# Nanobody mutations against a thiamine phosphate synthase/TenI protein

The target is a thiamine phosphate synthase/TenI domain-containing protein from Methanomassiliicoccales, or possibly one domain of it.

Target sequence: MLIVSVTDRKHCVRPLAEQIELICRGGADAVVLRERDLGRAEYMELAHRTMDICRSFGTEFIAHGGADRAEELGADGAWMTFAELEEKGRPAHMKAVVSVHSLLEAADACRLGADMLVFGNVCETSCKPGKPAAGFGALREVCASSSVPVLAIGGMDAPAARLAAEAGAAGVCLMSGLMSADDPETIVAGIRASSGRR

Starting nanobody, numbered sequentially along the chain: QVQLVESGGGLVQAGGSLRLSCAASGLTNGFNIMGWFRQAPGKEREFVAAIRSDGSTDYADSVKGRFTISRDNSKNTQYLQMNSLKPEDTAVYYCAAARFFGGVEESDFRYWGQGTQVTVSS

Folding the sequences together gives this model.
């Protein structure tokens, strides 16, 4: 099972670089640098530091905010919204990790050449209060029809990751569950052990 | 720091069999996909076989039914059983791996071994 950390430095319990290092040490497969309030120069600087940490552990680095930024950084992949994929198409030289929120979006993202899907929110999460959870039934439908691997996002922890794997998800994304954790290394290792894969 | 080391190559008569192994070291976690590529003299490197962490596999058409890939996730090791070998299978065989994306194009693999020679004589 793939374990992906999505950053949120403003809700991180320690300096972001230190938190990322612990997450990588726990065995995270990828880090997504999602810091939407940063200007271009600040994002690029933080991205290079994050990439150095990821590189030292062999963790993949995925840039948030579109394919152009990811290509400029030399990232391992670009996190794109479905709207961005629809408008701009699949980047020619970059892997596309596409966030989708419905079976229809998932099907269209596959047709448009997404390399991986992120489906959510599967469970209720404090990061997005008031948004209804899609549930594991919807996740199962998306996984069953998808031509590419599907990651589950929204309210992911060790029990939810096990249920996501049973639904056919290739992995999970955690944001607040790792950013706000005092011991994110153990959380990552625990999710991997409980899923029985990798 | 991550290293892939191939073994099991050698000289074999046409119709014979070989088993290649690839062991990974320097890694704290596993790979999403492991596979084999091969390069004959004067030719481009081509895909042979791959296996993902969920056990799903891909094979080049030229080896389907003759080659079988398997993996032992607990040892970060993969194996290629090559049966009914033909002179056209003569090549350097490279172990390859990737941690996150599971595509089978050459550019999808970040980690590579140094290669092991397989020679099939007629």
């Amino acid at each position: 099972m793939l374990i992906v950390s999505v950053t949120d430095r403003k809700h991180c319990v320690r300096p972001l670089a230190e938190q990322i290092e612990l997450i990588c040490r726990g065995g995270a497969d990828a880090v997504v640098l999602r810091e939407r309030d940063l200007g271009r120069a600040e994002y690029m600087e933080l991205a290079h530091r994050t990439m150095d940490i990821c590189r030292s552990f062999g963790t993949e680095f995925i840039a948030h905010g579109g394919a152009d930024r990811a290509e400029e950084l030399g990232a391992d992949g670009a996190w794109m919204t479905f709207a961005e994929l629809e408008e701009k198409g699949r980047p020619a030289h970059m892997k596309a990790v596409v966030s989708v929120h419905s079976l229809l979006e998932a099907a269209d993202a596959c047709r448009l050449g997404a390399d991986m899907l992120v489906f959510g929110n599967v469970c209720e999460t404090s990061c997005k209060p008031g948004k209804p959870a899609a549930g594991f039934g919807a996740l199962r439908e998306v996984c069953a029809s998808s031509s590419v691997p599907v990651l589950a996002i929204g309210g992911m922890d060790a029990p939810a990751a096990r249920l996501a794997a049973e639904a056919g998800a290739a992995g999970v994304c955690l944001m607040s569950g790792l950013m706000s954790a005092d011991d994110p290394e153990t959380i990552v290792a625990g999710i991997r052990a409980s899923s029985g894969r990798r | 720091q991550v290293q892939l080391v191939e073994s099991g190559g050698g000289l074999v008569q046409a119709g014979g069999s070989l088993r290649l192994s690839c062991a990974a070291s320097g890694l704290t976690n596993g790979f999403n996909i492991m596979g084999w590529f091969r390069q004959a003299p004067g030719k481009e490197r081509e895909f042979v076989a791959a296996i993902r962490s969920d056990g799903s596999t891909d094979y080049a058409d030229s080896v389907k039914g003759r080659f079988t890939i398997s993996r032992d996730n607990s040892k970060n090791t993969q194996y290629l059983q090559m049966n009914s070998l033909k002179p056209e299978d003569t090549a350097v065989y490279y172990c390859a791996a990737a941690r996150f994306f599971g595509g089978v194009e050459e550019s999808d693999f970040r980690y590579w071994g140094q290669g092991t020679q397989v020679t099939v004589s007629s």

All structures and outcomes here are predictions from a structural model, and none has been verified by experiment.

## CDR3 and the target's strands

Round 1 tried N29D + G30D + F100W, and the modelled interface deteriorated. The variant could not be placed reliably on the target. Originally, the binder's N29 in CDR1 hydrogen-bonded to the backbone of target G27, while its F100 in CDR3 lay against a largely hydrophobic patch including target L2, A30, I62 and M116. Tryptophan may have been too bulky there, though the added negative charges could also have been responsible.

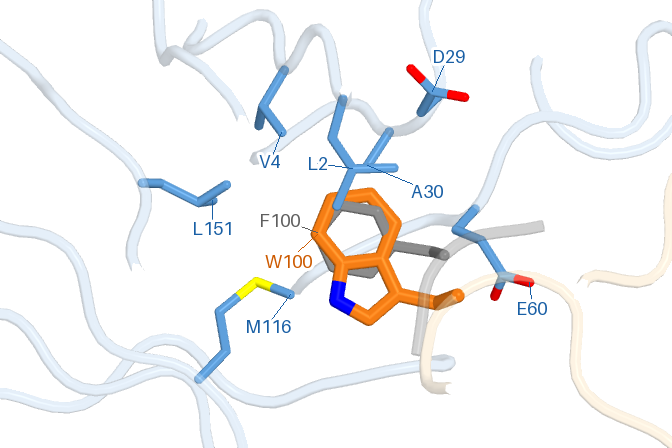
F100W near target L2, A30, E60 and M116, with the old side chain gray, the new one orange and the target's residues blue. Throughout, dashed lines are the polar contacts of just the one model drawn; the text goes by what most predictions agree on, which may be fewer bonds.

Round 2, F100L + R110S, gave a much better predicted binder. The binder's L100 covered less of the patch, touching target A30, E60 and I62, but its backbone now hydrogen-bonded to E60. Further along CDR3, S110 replaced arginine's salt bridges to target E60 and D76 with hydrogen bonds. The smaller pair may have let the loop seat more comfortably. Both mutations were carried forward.

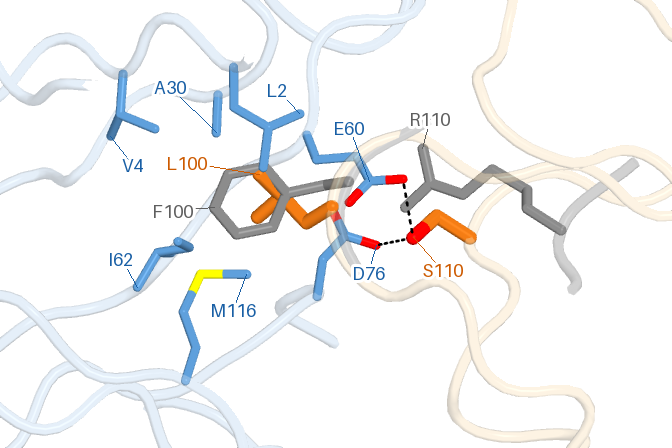
F100L + R110S with target A30, E60, I62 and D76.

With L27I + L100F in round 3, the interface deteriorated in the model. Binder residue 27 only grazed target F57 and G58 either way. The restored phenylalanine reached more of the hydrophobic patch but lost the backbone hydrogen bond to target E60, suggesting that the loop's seating mattered more than the area covered.

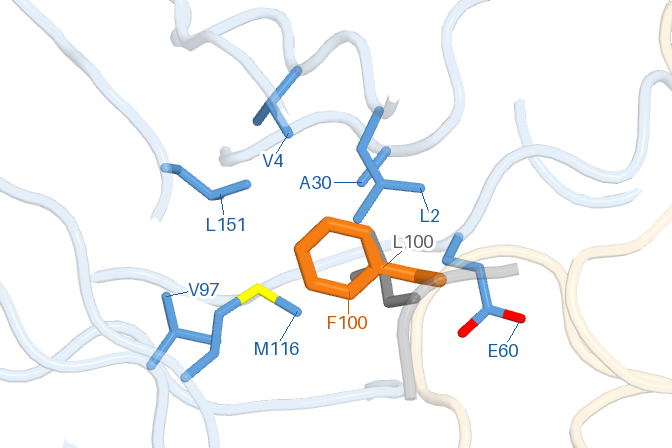
L100F among target L2, V4, A30, E60 and M116.

Round 4 combined N29S + L100F + S107G and produced a far poorer predicted binder, with no dependable placement. Binder N29 had rested against target R192, and binder S107 had brushed target K95. Phenylalanine again accompanied a setback, but a shorter residue 29 or a floppier CDR3 may have contributed.

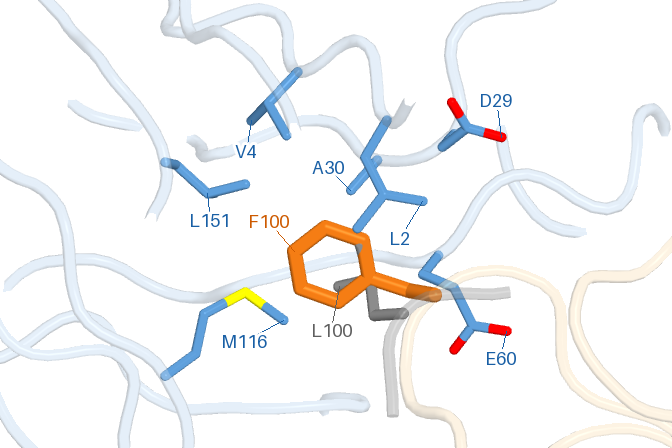
L100F with target L2, D29, A30, E60 and M116.

## CDR3 around target G58 and K95

The modelled interface deteriorated in round 5, with R99N + D108Q + Y111S. The binder's N99 kept hydrogen bonds to target G58 and E60, but could not replace arginine's salt bridge to target D29. Binder Q108 likewise touched target K95 without the former charge pairing. Serine at binder position 111 lost tyrosine's contacts with target R55, G58 and T59. Any of these losses could have mattered.

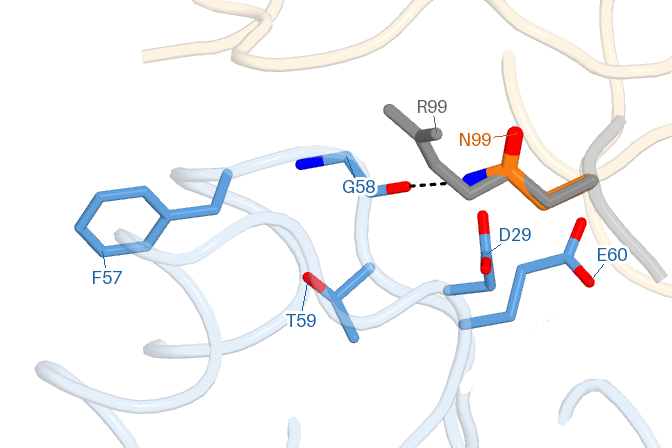
R99N beside target D29, G58 and E60.

Round 6 brought F101Y + S107G, a poorer predicted binder than the best design so far. The binder's F101 had nestled against target K95, V97, D115 and M116, whereas tyrosine only skimmed K95. Binder G107 made only light contacts, and binder D108 exchanged its salt bridge to target K95 for a backbone hydrogen bond.

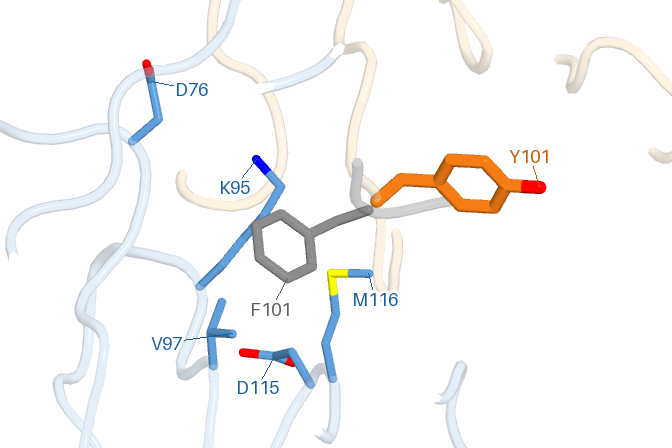
F101Y near target K95, V97, D115 and M116.

## The target's arginines and the K95 side

In round 7, N29Y + S53D + D108Y improved the modelled interface. The binder's Y29 spread across target G26, G27, R192 and R198, where asparagine had rested on R192 alone. A flat ring suits both exposed glycine backbone and arginine side chains. In CDR2, binder D53 formed a new salt bridge to target R197. Binder Y108 gave up the salt bridge to target K95, instead lying against it and hydrogen-bonding to target D115. All three were kept, with their separate contributions unknown.

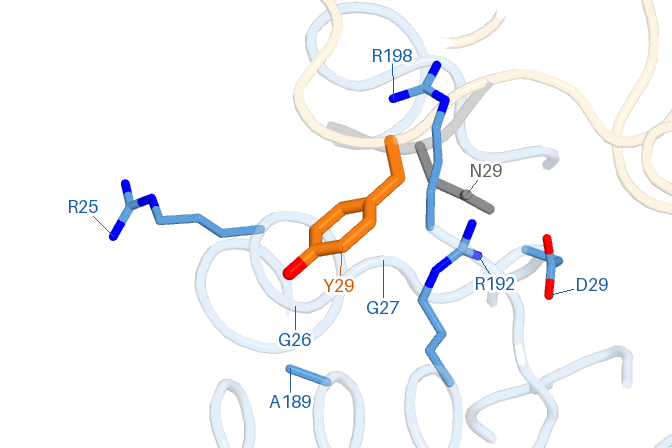
N29Y with target G26, G27, R192 and R198.

Round 8 tested R99G + F101W + Y108W, and the modelled interface deteriorated sharply. Glycine at binder position 99 retained only the backbone hydrogen bond to target E60, losing the contacts with target D29 and G58. Binder W101 left target K95, D115 and M116 for P149, and binder W108 lost the hydrogen bond to target D115. Larger rings apparently could not make up for these losses.

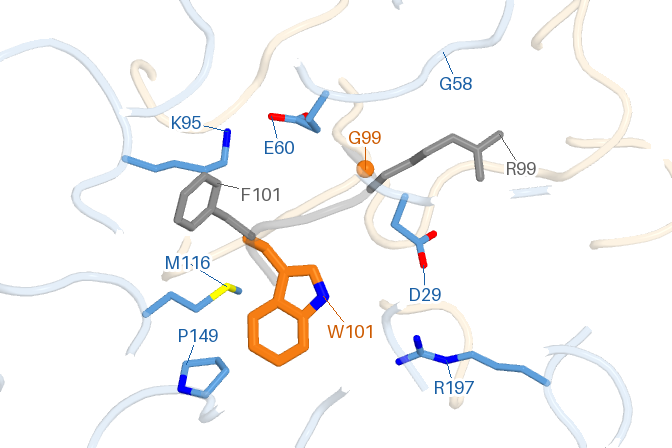
R99G + F101W with target D29, G58, E60, M116 and P149.

G102V alone made a better predicted binder in round 9 and joined the best design so far. Neither residue at this CDR3 position held a consistent contact with the target. Elsewhere, binder V2 gained a backbone hydrogen bond with target R55, and binder S110 bonded to target K95. Valine restricts the backbone more than glycine does, so it may have helped by steadying the loop.

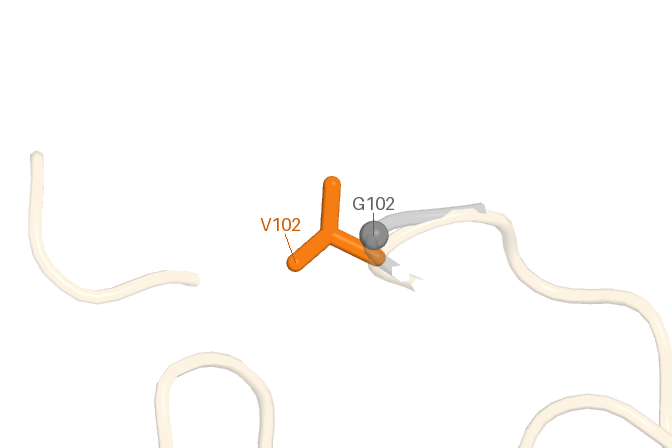
G102V, with no target residue close enough to be drawn.

## CDR1 and its CDR3 neighbours

Round 10 paired G30A + F31L in CDR1 and yielded a much poorer predicted binder. The binder's A30 gained a backbone hydrogen bond with target R198, but its L31 lost the contact that phenylalanine had made with target G58. Binder Y29 also came away from target R198. The shorter leucine may have failed to reach, or alanine may have reshaped the loop.

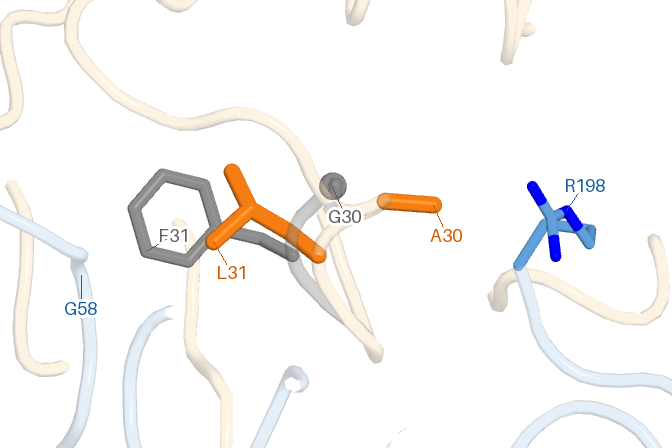
G30A + F31L with target G58 and R198.

Next came Y29E + R99S + Y108Q in round 11, and the interface deteriorated in the model. Binder E29 formed a salt bridge with target R192 but gave up tyrosine's broad coverage. Binder S99 kept hydrogen bonds to target G58 and E60 while losing the one to F57. Binder Q108 still bonded to target D115, without the ring's snug contact. Polar links seemed an inadequate substitute for the lost surface.

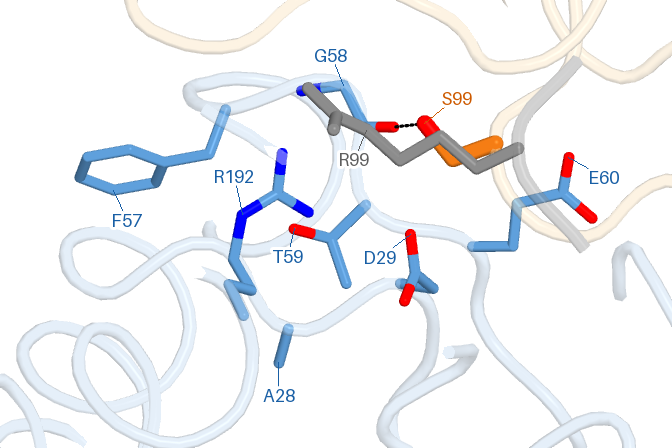
R99S near target D29, F57, G58 and E60.

G30D + F101M + Y108E, in round 12, was a poorer predicted binder. The binder's D30 gained a salt bridge to target R198, but its M101 made only a glancing contact with target M116. Binder E108 put a negative charge close to target D115, where tyrosine had offered a hydrogen bond. That repulsion plausibly offset the new charge pair.

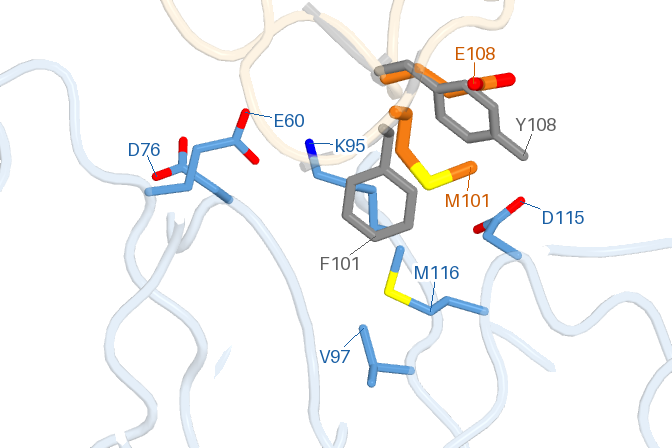
F101M + Y108E with target K95, D115 and M116.

Round 13 introduced I33V + F101Y, and the modelled interface improved. Binder residue 33 had no lasting target contact before or after. Binder Y101 withdrew from target K95, D115 and M116 and just grazed P149. Meanwhile, binder L100 left target I62 but gained contacts with L2 and E60 and a backbone hydrogen bond to K95.

The contacts do not fully explain the gain. F101Y had been part of a setback in round 6, so its effect may depend on its neighbours, or I33V may have mattered more. Both mutations were carried forward.

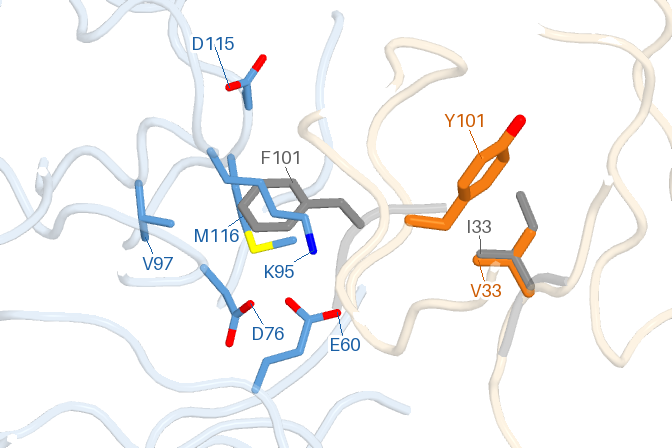
F101Y + I33V with target E60, K95, D115 and M116.

## The acidic patch and the edges of the site

Round 14, N32Y + S110D, made the modelled interface deteriorate severely, leaving no trustworthy placement. Binder N32 had hydrogen-bonded to target D29 and R197, an arrangement that a bulky tyrosine might not fit. Binder S110 had bonded to target E60 and D76, two acids that would be expected to repel an aspartate.

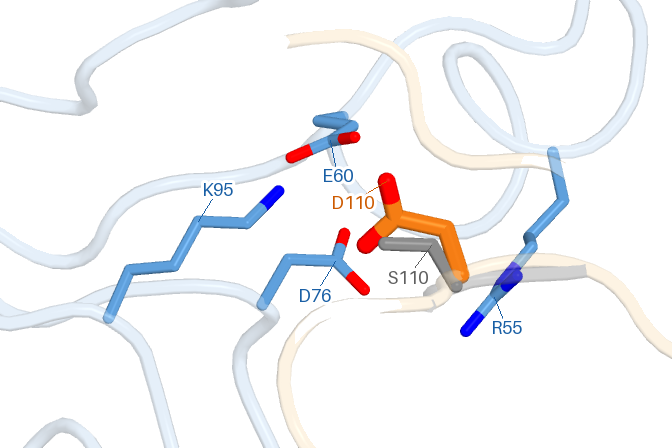
S110D laid onto the earlier design's pose, with target R55, E60, D76 and K95.

S107R + Y111F left the modelled interface essentially unchanged in round 15, and the best design so far stayed in place. Where binder S107 had touched target H93, arginine added contact with M94 and a salt bridge to D115, but approached the like-charged R90. Binder F111 stayed against target R55 and G58 while losing the hydrogen bond to T59. Gains and losses may have cancelled.

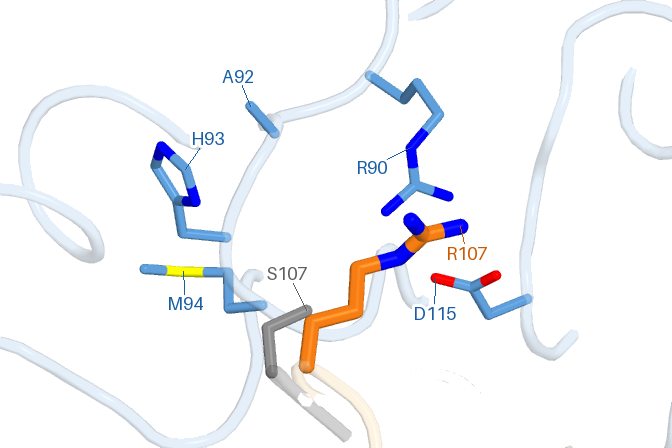
S107R among target R90, H93, M94 and D115.

In round 16, Y29K + R99F + S107G gave a far poorer predicted binder that could not be positioned with confidence. Lysine put a positive charge where binder Y29 had lain against target R192 and R198. Phenylalanine could not supply the side-chain hydrogen bonds of binder R99 to the target's backbone. Glycine also removed the binder side chain that had touched target H93.

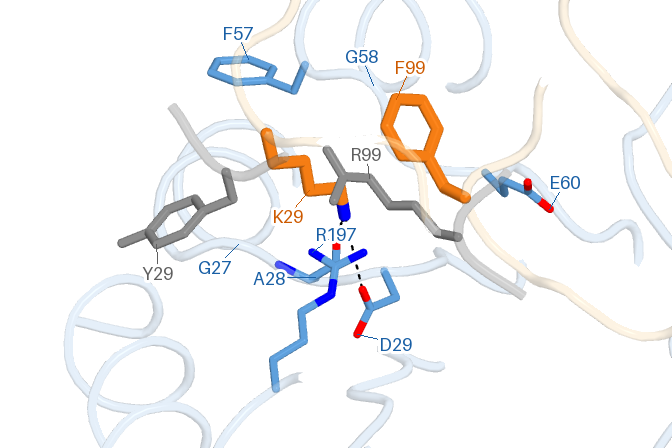
R99F + Y29K with target G27, D29, F57, G58 and R197.

Round 17 tried A98L + Y111Q, and the modelled interface deteriorated. Binder L98 only brushed target E60 and K95, as alanine had. Binder Q111 made faint contact with target R55 and G58 and lost the hydrogen bond to T59, while binder S110 lost its bonds to target R55 and E60. Since phenylalanine had been tolerated at 111, the ring probably mattered more than the hydroxyl, although leucine may also have disturbed the loop.

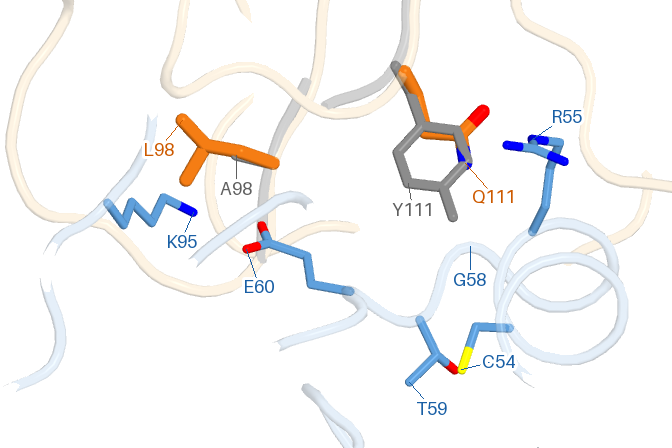
Y111Q + A98L with target R55, G58, T59, E60 and K95.

## The whole interface

The best design overall came from round 13 and carried N29Y + I33V + S53D + F100L + F101Y + G102V + D108Y + R110S. It was a far better predicted binder than the starting nanobody, with a confidently modelled interface.

Final sequence: QVQLVESGGGLVQAGGSLRLSCAASGLTYGFNVMGWFRQAPGKEREFVAAIRDDGSTDYADSVKGRFTISRDNSKNTQYLQMNSLKPEDTAVYYCAAARLYVGVEESYFSYWGQGTQVTVSS

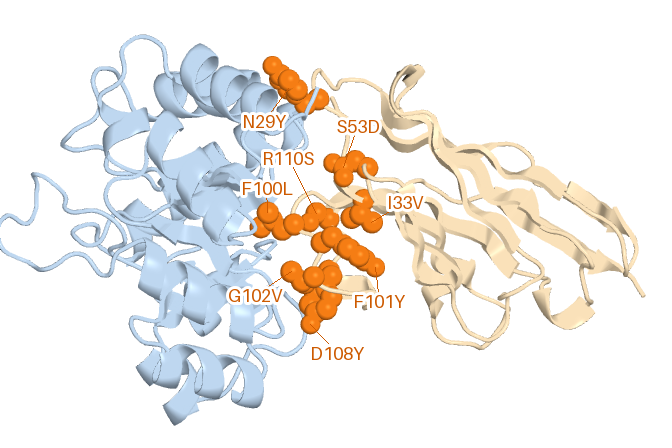
The final complex, with the target pale blue, the binder pale orange and the side chains that differ from the start as orange spheres.

The predictions favor a CDR3 seated against target E60 through the backbone of binder residues 99 and 100. They favor arginine at 99, bonding to the backbone of target F57 and G58, and leucine at 100, against target L2, A30 and M116. Binder position 110 suits a small, neutral hydrogen-bonding residue beside target E60 and D76.

Around that centre, the model prefers aromatic rings on the binder: Y29 over target G26, G27, R192 and R198, F31 on target G58, Y108 along target K95 and D115, and tyrosine or phenylalanine at 111 against target R55. Binder N32 links target D29 and R197. Valine at binder position 102, which ended up touching target K95 and D115, was the only mutation to improve the prediction on its own.

The predictions argue against large rings at binder position 100, replacing R99, glycine at 107, lysine at 29, and acids at 108 or 110 close to the target's own. Those warnings come from combined mutations, so each remains an inference. Overall, the modelled target favored close fit and hydrogen bonds, and a new salt bridge was no guarantee of a better predicted binder.